Nanobody variants against a bacterial SnoaL-like protein

A phenylalanine on one helix of this bacterial SnoaL-like domain-containing protein offers a binder a broad, nonpolar ring, right beside a polar glutamine and a charged arginine. Nearby loops and strands add leucines, valines and prolines to the site. All structures and binding effects described here were inferred by computation, not observed in experiments.

Target sequence: MSQPTSPFSTLARRYLEVFNAGDATRRRALIERLFTPEATYTDPLGSVAGWDGIDTFVAGAQRQFAGLSFELGGQVDGHNHIARFQWRLGQGGASEPVVIGFDVIVTEGERISAVYGFLDKVPA

Starting nanobody: QVQLVESGGALVQPGGSLRLSCAASGFIKKNETMRWYRQAPGKEREWVAYILILLNYKSYEDSVKGRFTISRDDARNTVYLQMNSLKPEDTAVYYCAKFPFGATSDGDASWGQGTQVTVSS

Modelled complex:
């Protein structure tokens, strides 16, 4: 029996959709709906701010990981205005993930105002 | 600024093996990629393999999968291309390149001078 989708779970799925969106126009539209205009994003690859910064960063990541996709790696845990979740980068489905990561998101209203990303597992 | 020097190219018989080296004069940033390209006479330069340093993520062009392996030695600031089961169509000048994160064109990269690989009976 499945549990009801939480607002944080919906937000995390939409967030990963930004990284999976291959069309630049669609990606930008998702970013503008999902992030506050001044949102910040930081992970081991870099740190950026605003819609333009996030869009450029995601485009770079998509080029480096062509042929791979991001999926949730488990339950999304959130409270008040923060949430945390694991994600998996790979070919999808039952395939072994190439990278496992962990993100914390901070919200303002229904939008993301900050992301802090970490890596849990990388290839040997 | 960062200089890349390839070595290890040689004449080899079909089915043979070679290991190419790419020595960098400076540190390779964790968010950068190191890539191998090749250019056969009269053809466009084509991508062969790359490695994203931070994630140790490796990717290969289809025609070399299972035969070529990219690897690195951080202590020596060097990236390698192990080439096994070599075929005449692998004959080319092989180039090493360093791409900064977010690079959109070959012009953003640092390139080596190339090393000649010839696969011939």

Residues are numbered sequentially along each chain, not by an antibody scheme. Of the nanobody's three binding loops, CDR1 initially touched target L45, CDR2 covered the nonpolar patch around target F65, and CDR3 lay against the helix bearing target R63 and Q64. Each candidate was made from the best design so far and compared with it, and every change was in the binder.

The first candidate combined R35D in CDR1 with L52I in CDR2, and the modelled interaction got stronger. Neither residue at position 35 held a steady target contact, while isoleucine, like leucine, rested against target Q64 and F65. Binder T33 now reached target Q64, and binder Y57 reached target P123, suggesting a subtle adjustment of fit. Both changes were carried forward.

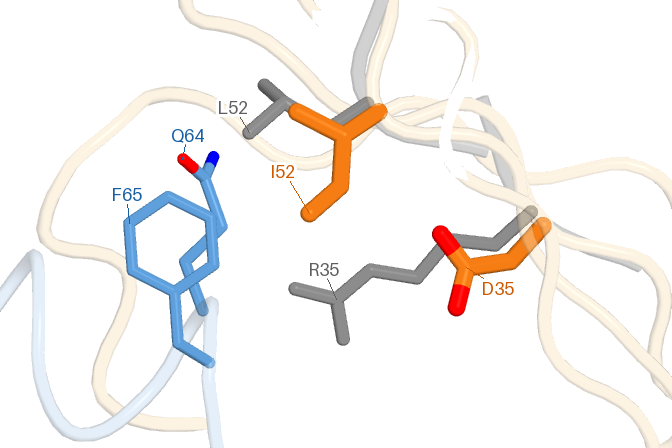
L52I and R35D are shown with old side chains in gray, new ones in orange, and target Q64 and F65 in blue. Each close-up shows one of several predicted models, with close polar atoms joined by dashes; the text follows the consensus of the predictions, so the two can differ.

N31W in CDR1 with N56I in CDR2 made predicted binding far weaker. The asparagines had formed hydrogen bonds to the target backbone at L45 and A124, respectively. The variant could not be placed reliably, but bulkier, largely nonpolar side chains would be unlikely to reproduce those bonds.

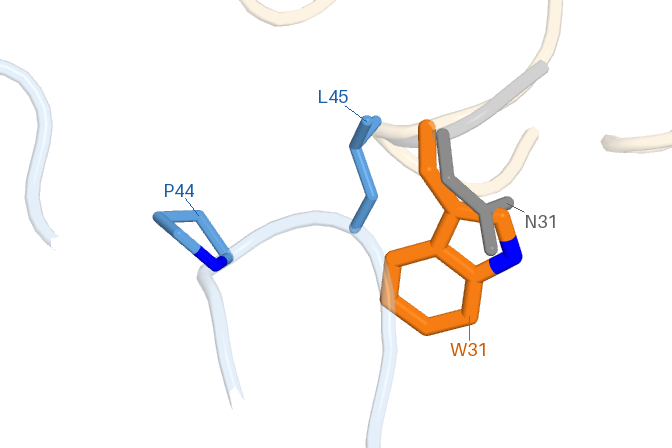
N31W is laid onto the earlier design's pose beside target P44 and L45.

L55K in CDR2 with F101L in CDR3 was predicted to destabilize the complex severely. Binder L55 had touched target F65 and L119, while binder F101 had spanned target L45, F57, G60, A61 and Q64. No dependable arrangement emerged. Placing a charge in a nonpolar patch and removing a broad ring were both plausible costs.

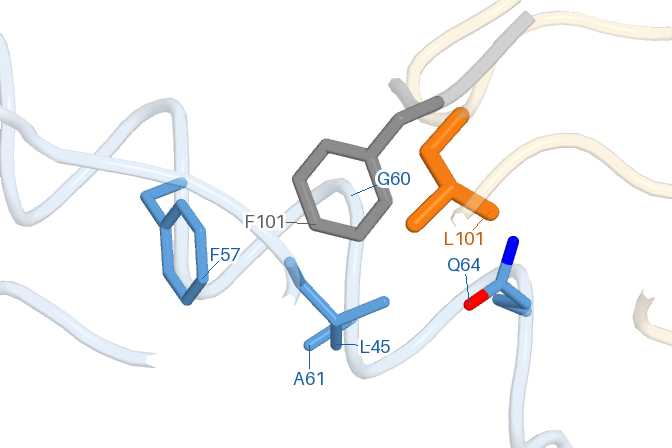
F101L is overlaid on the earlier pose among target L45, F57, G60, A61 and Q64.

With T33V in CDR1 and F99E in CDR3, the nanobody was predicted to bind more tightly. Valine only grazed target Q64, where threonine had packed, and neither residue at 99 had a stable target partner. Binder F101 and Y57 gained contact with target F65, and binder N56 bonded to the backbone of target P123, but binder N31 lost its hydrogen bonds. These mixed shifts gave no clear explanation. Both changes were kept.

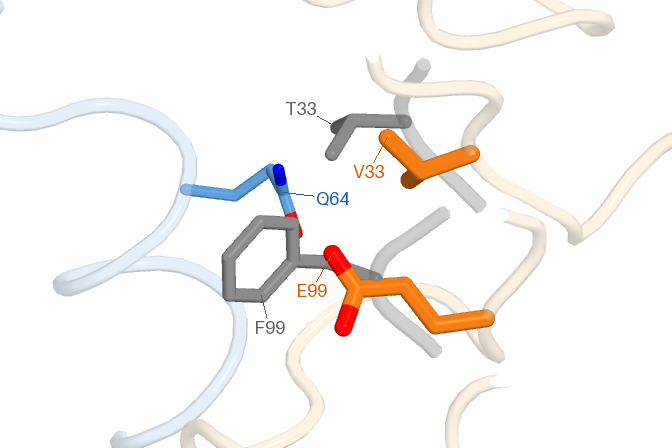
T33V and F99E are shown with target Q64.

L55M and Y57F, both in CDR2, left predicted binding about the same. Methionine kept target F65 and traded target L119 for L45, V99 and V122. Phenylalanine met target F65, L68 and V98 just as tyrosine had, suggesting that the ring mattered more than its hydroxyl. Neither change was adopted.

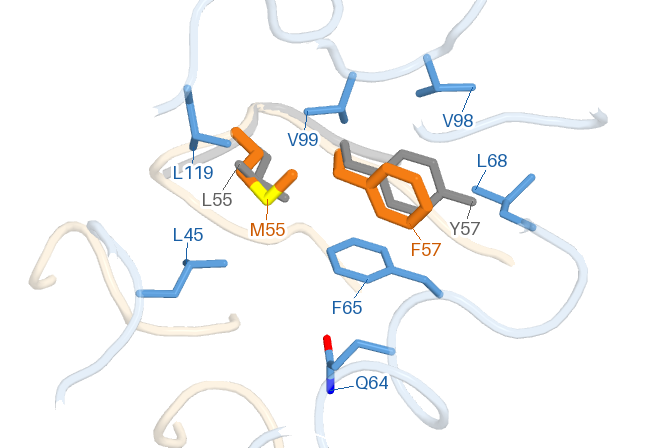
L55M and Y57F appear among target L45, F65, L68, V98, V99 and L119.

Pairing Y50S in CDR2 with F101V made the modelled interaction much weaker. Serine lost the tyrosine's packing and its hydrogen bond to the backbone of target Q64. Valine retained target L45 but no longer reached A61, Q64 or F65 on the target helix. Both replacements were probably too short, and a new salt bridge from binder E99 to target R63 did not compensate.

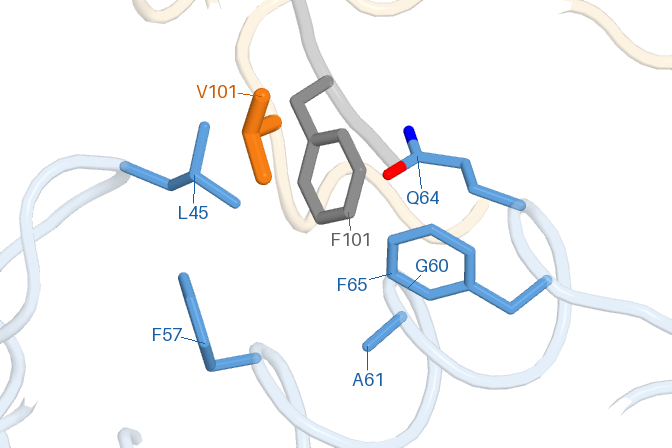
F101V is shown with target L45, F57, G60, A61, Q64 and F65.

The candidate carrying L54I in CDR2 and F101I was predicted to bind far more weakly. Position 54 kept target P44 and L45 but lost target L119. Isoleucine at 101 touched only target L45, as valine had. Hydrophobicity alone seemed insufficient there, perhaps because a branched chain lacks the reach of a flat ring.

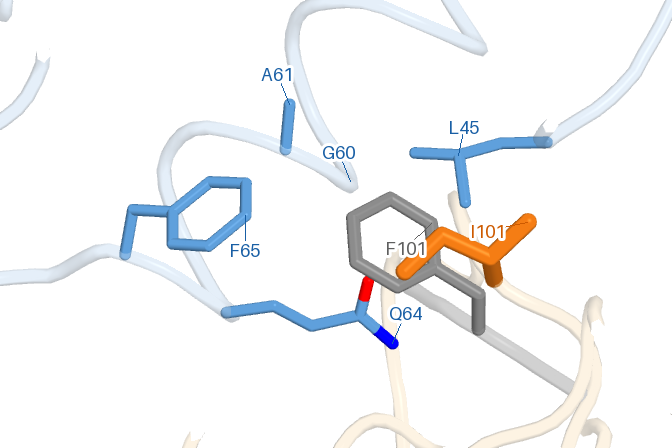
F101I is shown beside target L45, G60, A61, Q64 and F65.

Y50W and I52G, both in CDR2, were predicted to destabilize the complex greatly. Tryptophan still lay against target Q64 but lost the hydrogen bond to its backbone. Glycine, having no side chain, gave up the isoleucine's contact with target F65 and may also have loosened the loop.

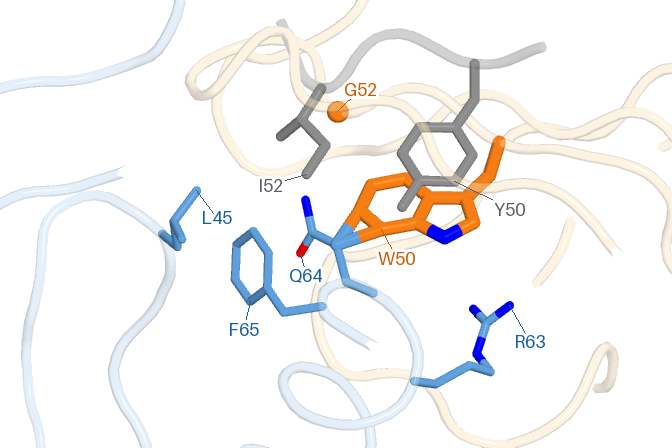
Y50W and I52G appear with target L45, R63, Q64 and F65.

After N31S in CDR1 and G102P in CDR3, predicted binding was weaker. Serine preserved the contact with target L45. Proline leaned on target G60, but the glycine's backbone hydrogen bond to target R63 disappeared. Proline restricts backbone shape and has no amide hydrogen, either of which could explain the missing bond.

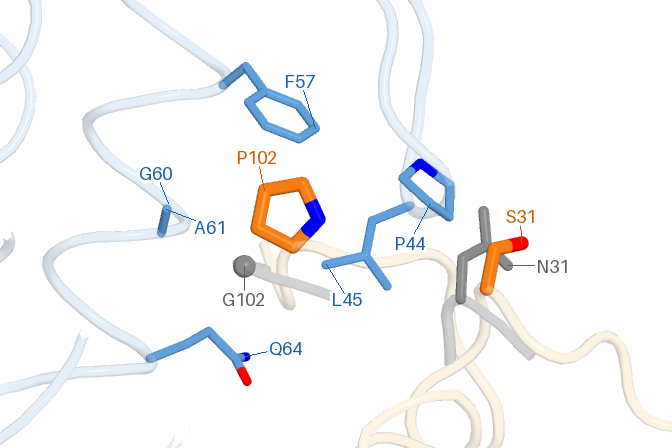
G102P and N31S are drawn with target P44, L45, F57, G60, A61 and Q64.

N56G in CDR2 came with A103V in CDR3, and the modelled interaction got weaker. Glycine lost the asparagine's hydrogen bonds to the backbone of target P123 and A124. Position 103 went from brushing target R63 to bonding with it through the binder backbone, apparently too little to offset releasing the end of the target chain.

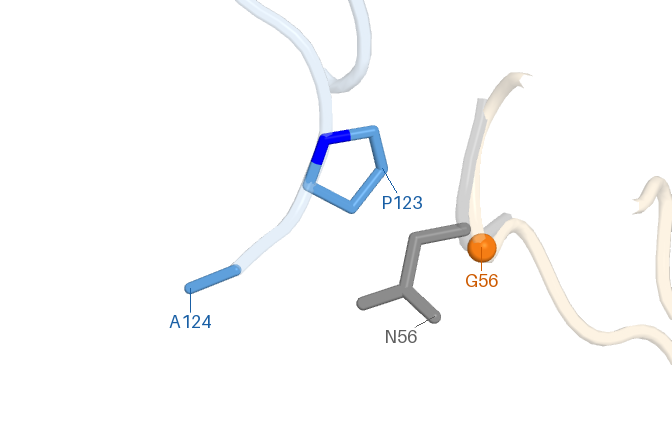
N56G is shown next to target P123 and A124.

V33N together with Y57W gave much weaker predicted binding. Asparagine formed a hydrogen bond to target Q64, which valine had only grazed, and tryptophan kept the tyrosine's contacts with target F65, L68 and V98. Binder N56 lost its bond to target P123, but the contacts did not explain so large a decline.

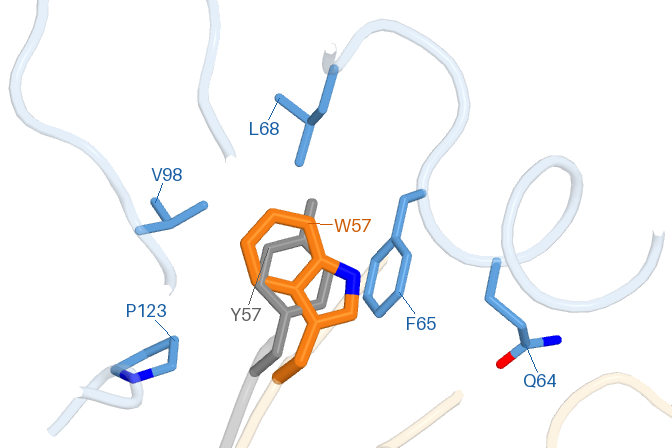
Y57W is shown among target Q64, F65, L68, V98 and P123.

A nanobody with Y57H and G102L was predicted to bind much more weakly. Its position on the target was uncertain, so new contacts could not be assigned. The smaller, more polar histidine may have suited target F65, L68 and V98 poorly, while leucine may have crowded the spot where the glycine backbone had bonded to target R63.

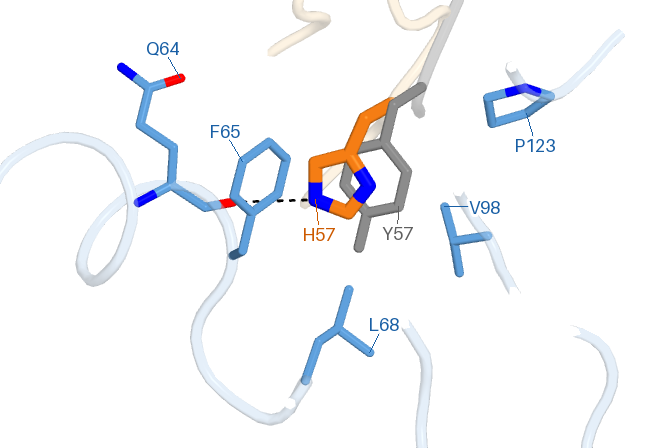
Y57H appears with target Q64, F65, L68, V98 and P123.

I52S and F101T weakened the modelled interaction sharply. Both original side chains had pressed against target F65, with binder F101 also covering target L45, A61 and Q64. No trustworthy pose was obtained, but small hydroxyl-bearing residues would be expected to cover this largely nonpolar surface poorly.

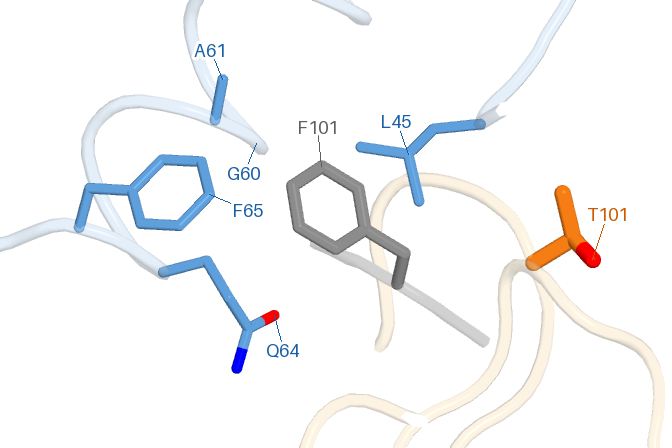
F101T is laid onto the earlier pose near target L45, G60, A61, Q64 and F65.

D35R, a lone change restoring the starting residue, was predicted to stabilize the complex. Aspartate had made no lasting target contact, whereas arginine hydrogen-bonded to target Q64 despite lying near the like charge of target R63. Binder E99, absent from the starting design, formed a salt bridge with that target arginine and may have eased the repulsion. The change was carried forward, a reminder that a change accepted in a pair deserves its own test.

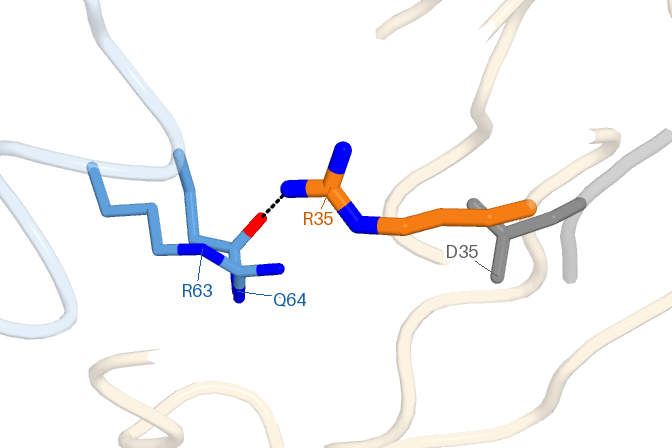
D35R is shown with target R63 and Q64.

V33N in CDR1 with S105G in CDR3 was predicted to destabilize the complex. Asparagine replaced the valine's packing against target Q64 with a hydrogen bond, while binder E99 lost its own bond to that glutamine, possibly through competition. Position 105 only skimmed target R63 before and after. A new hydrogen bond need not be a net gain.

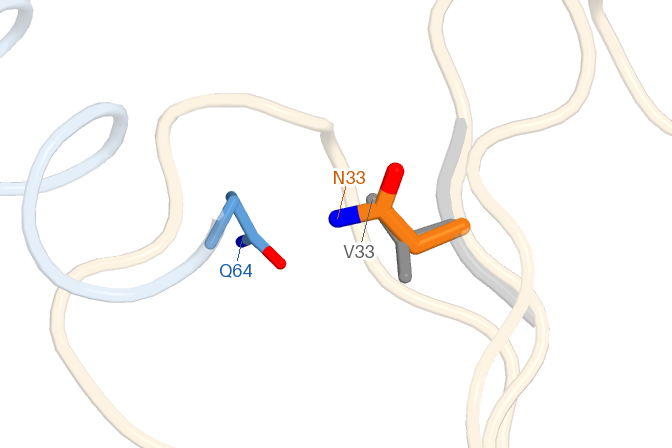
V33N is drawn beside target Q64.

With Y57T and F101L, predicted binding was far weaker. Binder Y57 had covered target F65, L68, V98 and P123, and binder F101 had bridged target L45 and the helix. The candidate could not be positioned with confidence, plausibly because both rings touching target F65 were removed at once.

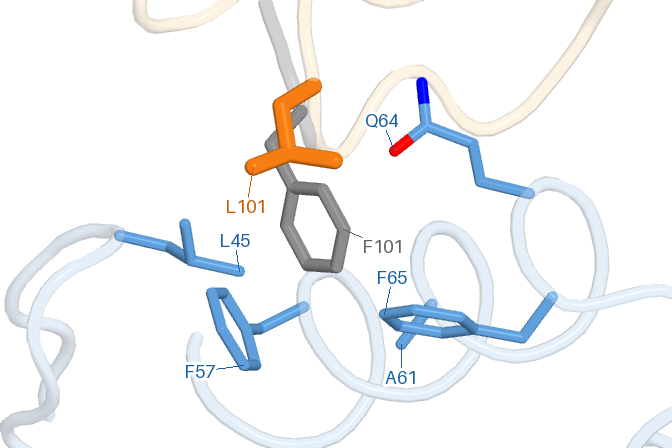
F101L appears among target L45, F57, A61, Q64 and F65.

E99R and S105L, both in CDR3, made the modelled interaction much weaker. Glutamate's salt bridge to target R63 and hydrogen bond to target Q64 vanished, and neither new side chain found a steady target partner. Binder R35 also lost its bond to target Q64. Another positive charge near binder R35 and target R63 probably disrupted this polar cluster.

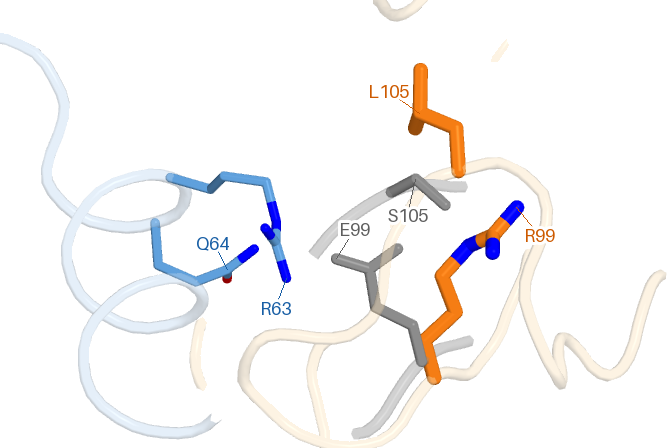
E99R and S105L are shown with target R63 and Q64.

G102N alone left predicted binding essentially unchanged. Glycine had by now only brushed target T56 and G60, and asparagine settled against target F57. The position evidently had room for this side chain without benefiting from it, and the change was not kept.

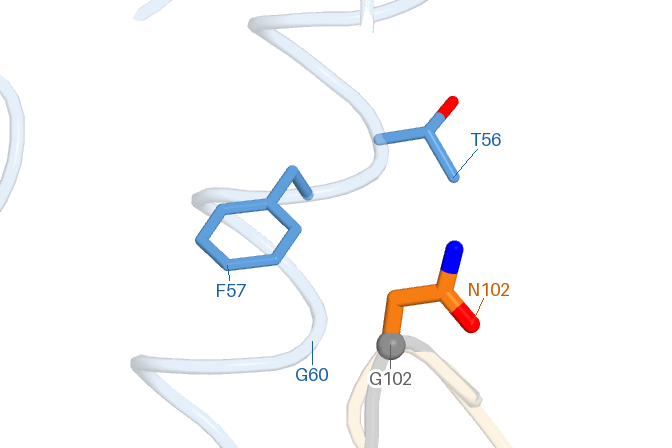
G102N is shown near target T56, F57 and G60.

The best design overall was the candidate made by D35R. It differed from the start by T33V, L52I and F99E, had a confidently modelled interface, and was predicted to bind far more tightly than the starting nanobody.

Final nanobody: QVQLVESGGALVQPGGSLRLSCAASGFIKKNEVMRWYRQAPGKEREWVAYIIILLNYKSYEDSVKGRFTISRDDARNTVYLQMNSLKPEDTAVYYCAKEPFGATSDGDASWGQGTQVTVSS

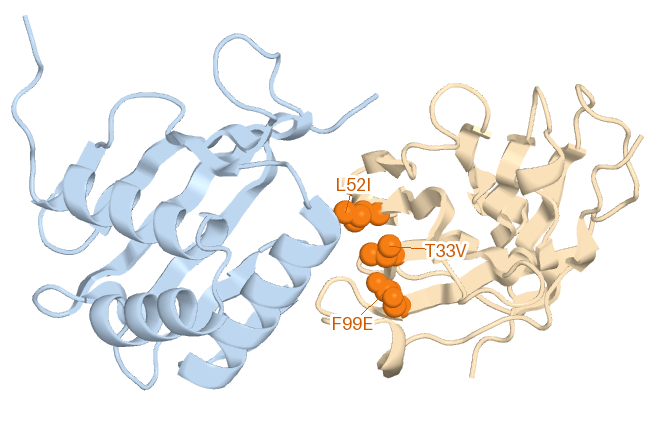
The whole final complex is shown with the target in pale blue, the binder in pale orange, and side chains that differ from the start as orange spheres.

For this target, the predictions favor a binder that surrounds target F65 with nonpolar side chains. That means phenylalanine at binder position 101 to span target L45 and the helix, tyrosine or phenylalanine at 57 to meet target L68 and V98, and aliphatic residues at 52, 54 and 55, with methionine tolerated at 55. Around this core, they favor binder Y50 and N56 for hydrogen bonds to the target backbone, binder V33 and R35 against target Q64, and an acidic binder E99 facing target R63.

The predictions disfavor replacing the binder's rings with small side chains, putting charged or small polar residues into the nonpolar patch, reversing the charge at 99, and placing asparagine at 33 or proline or leucine at 102. These warnings all come from paired changes, so the share owed to any single position remains an inference.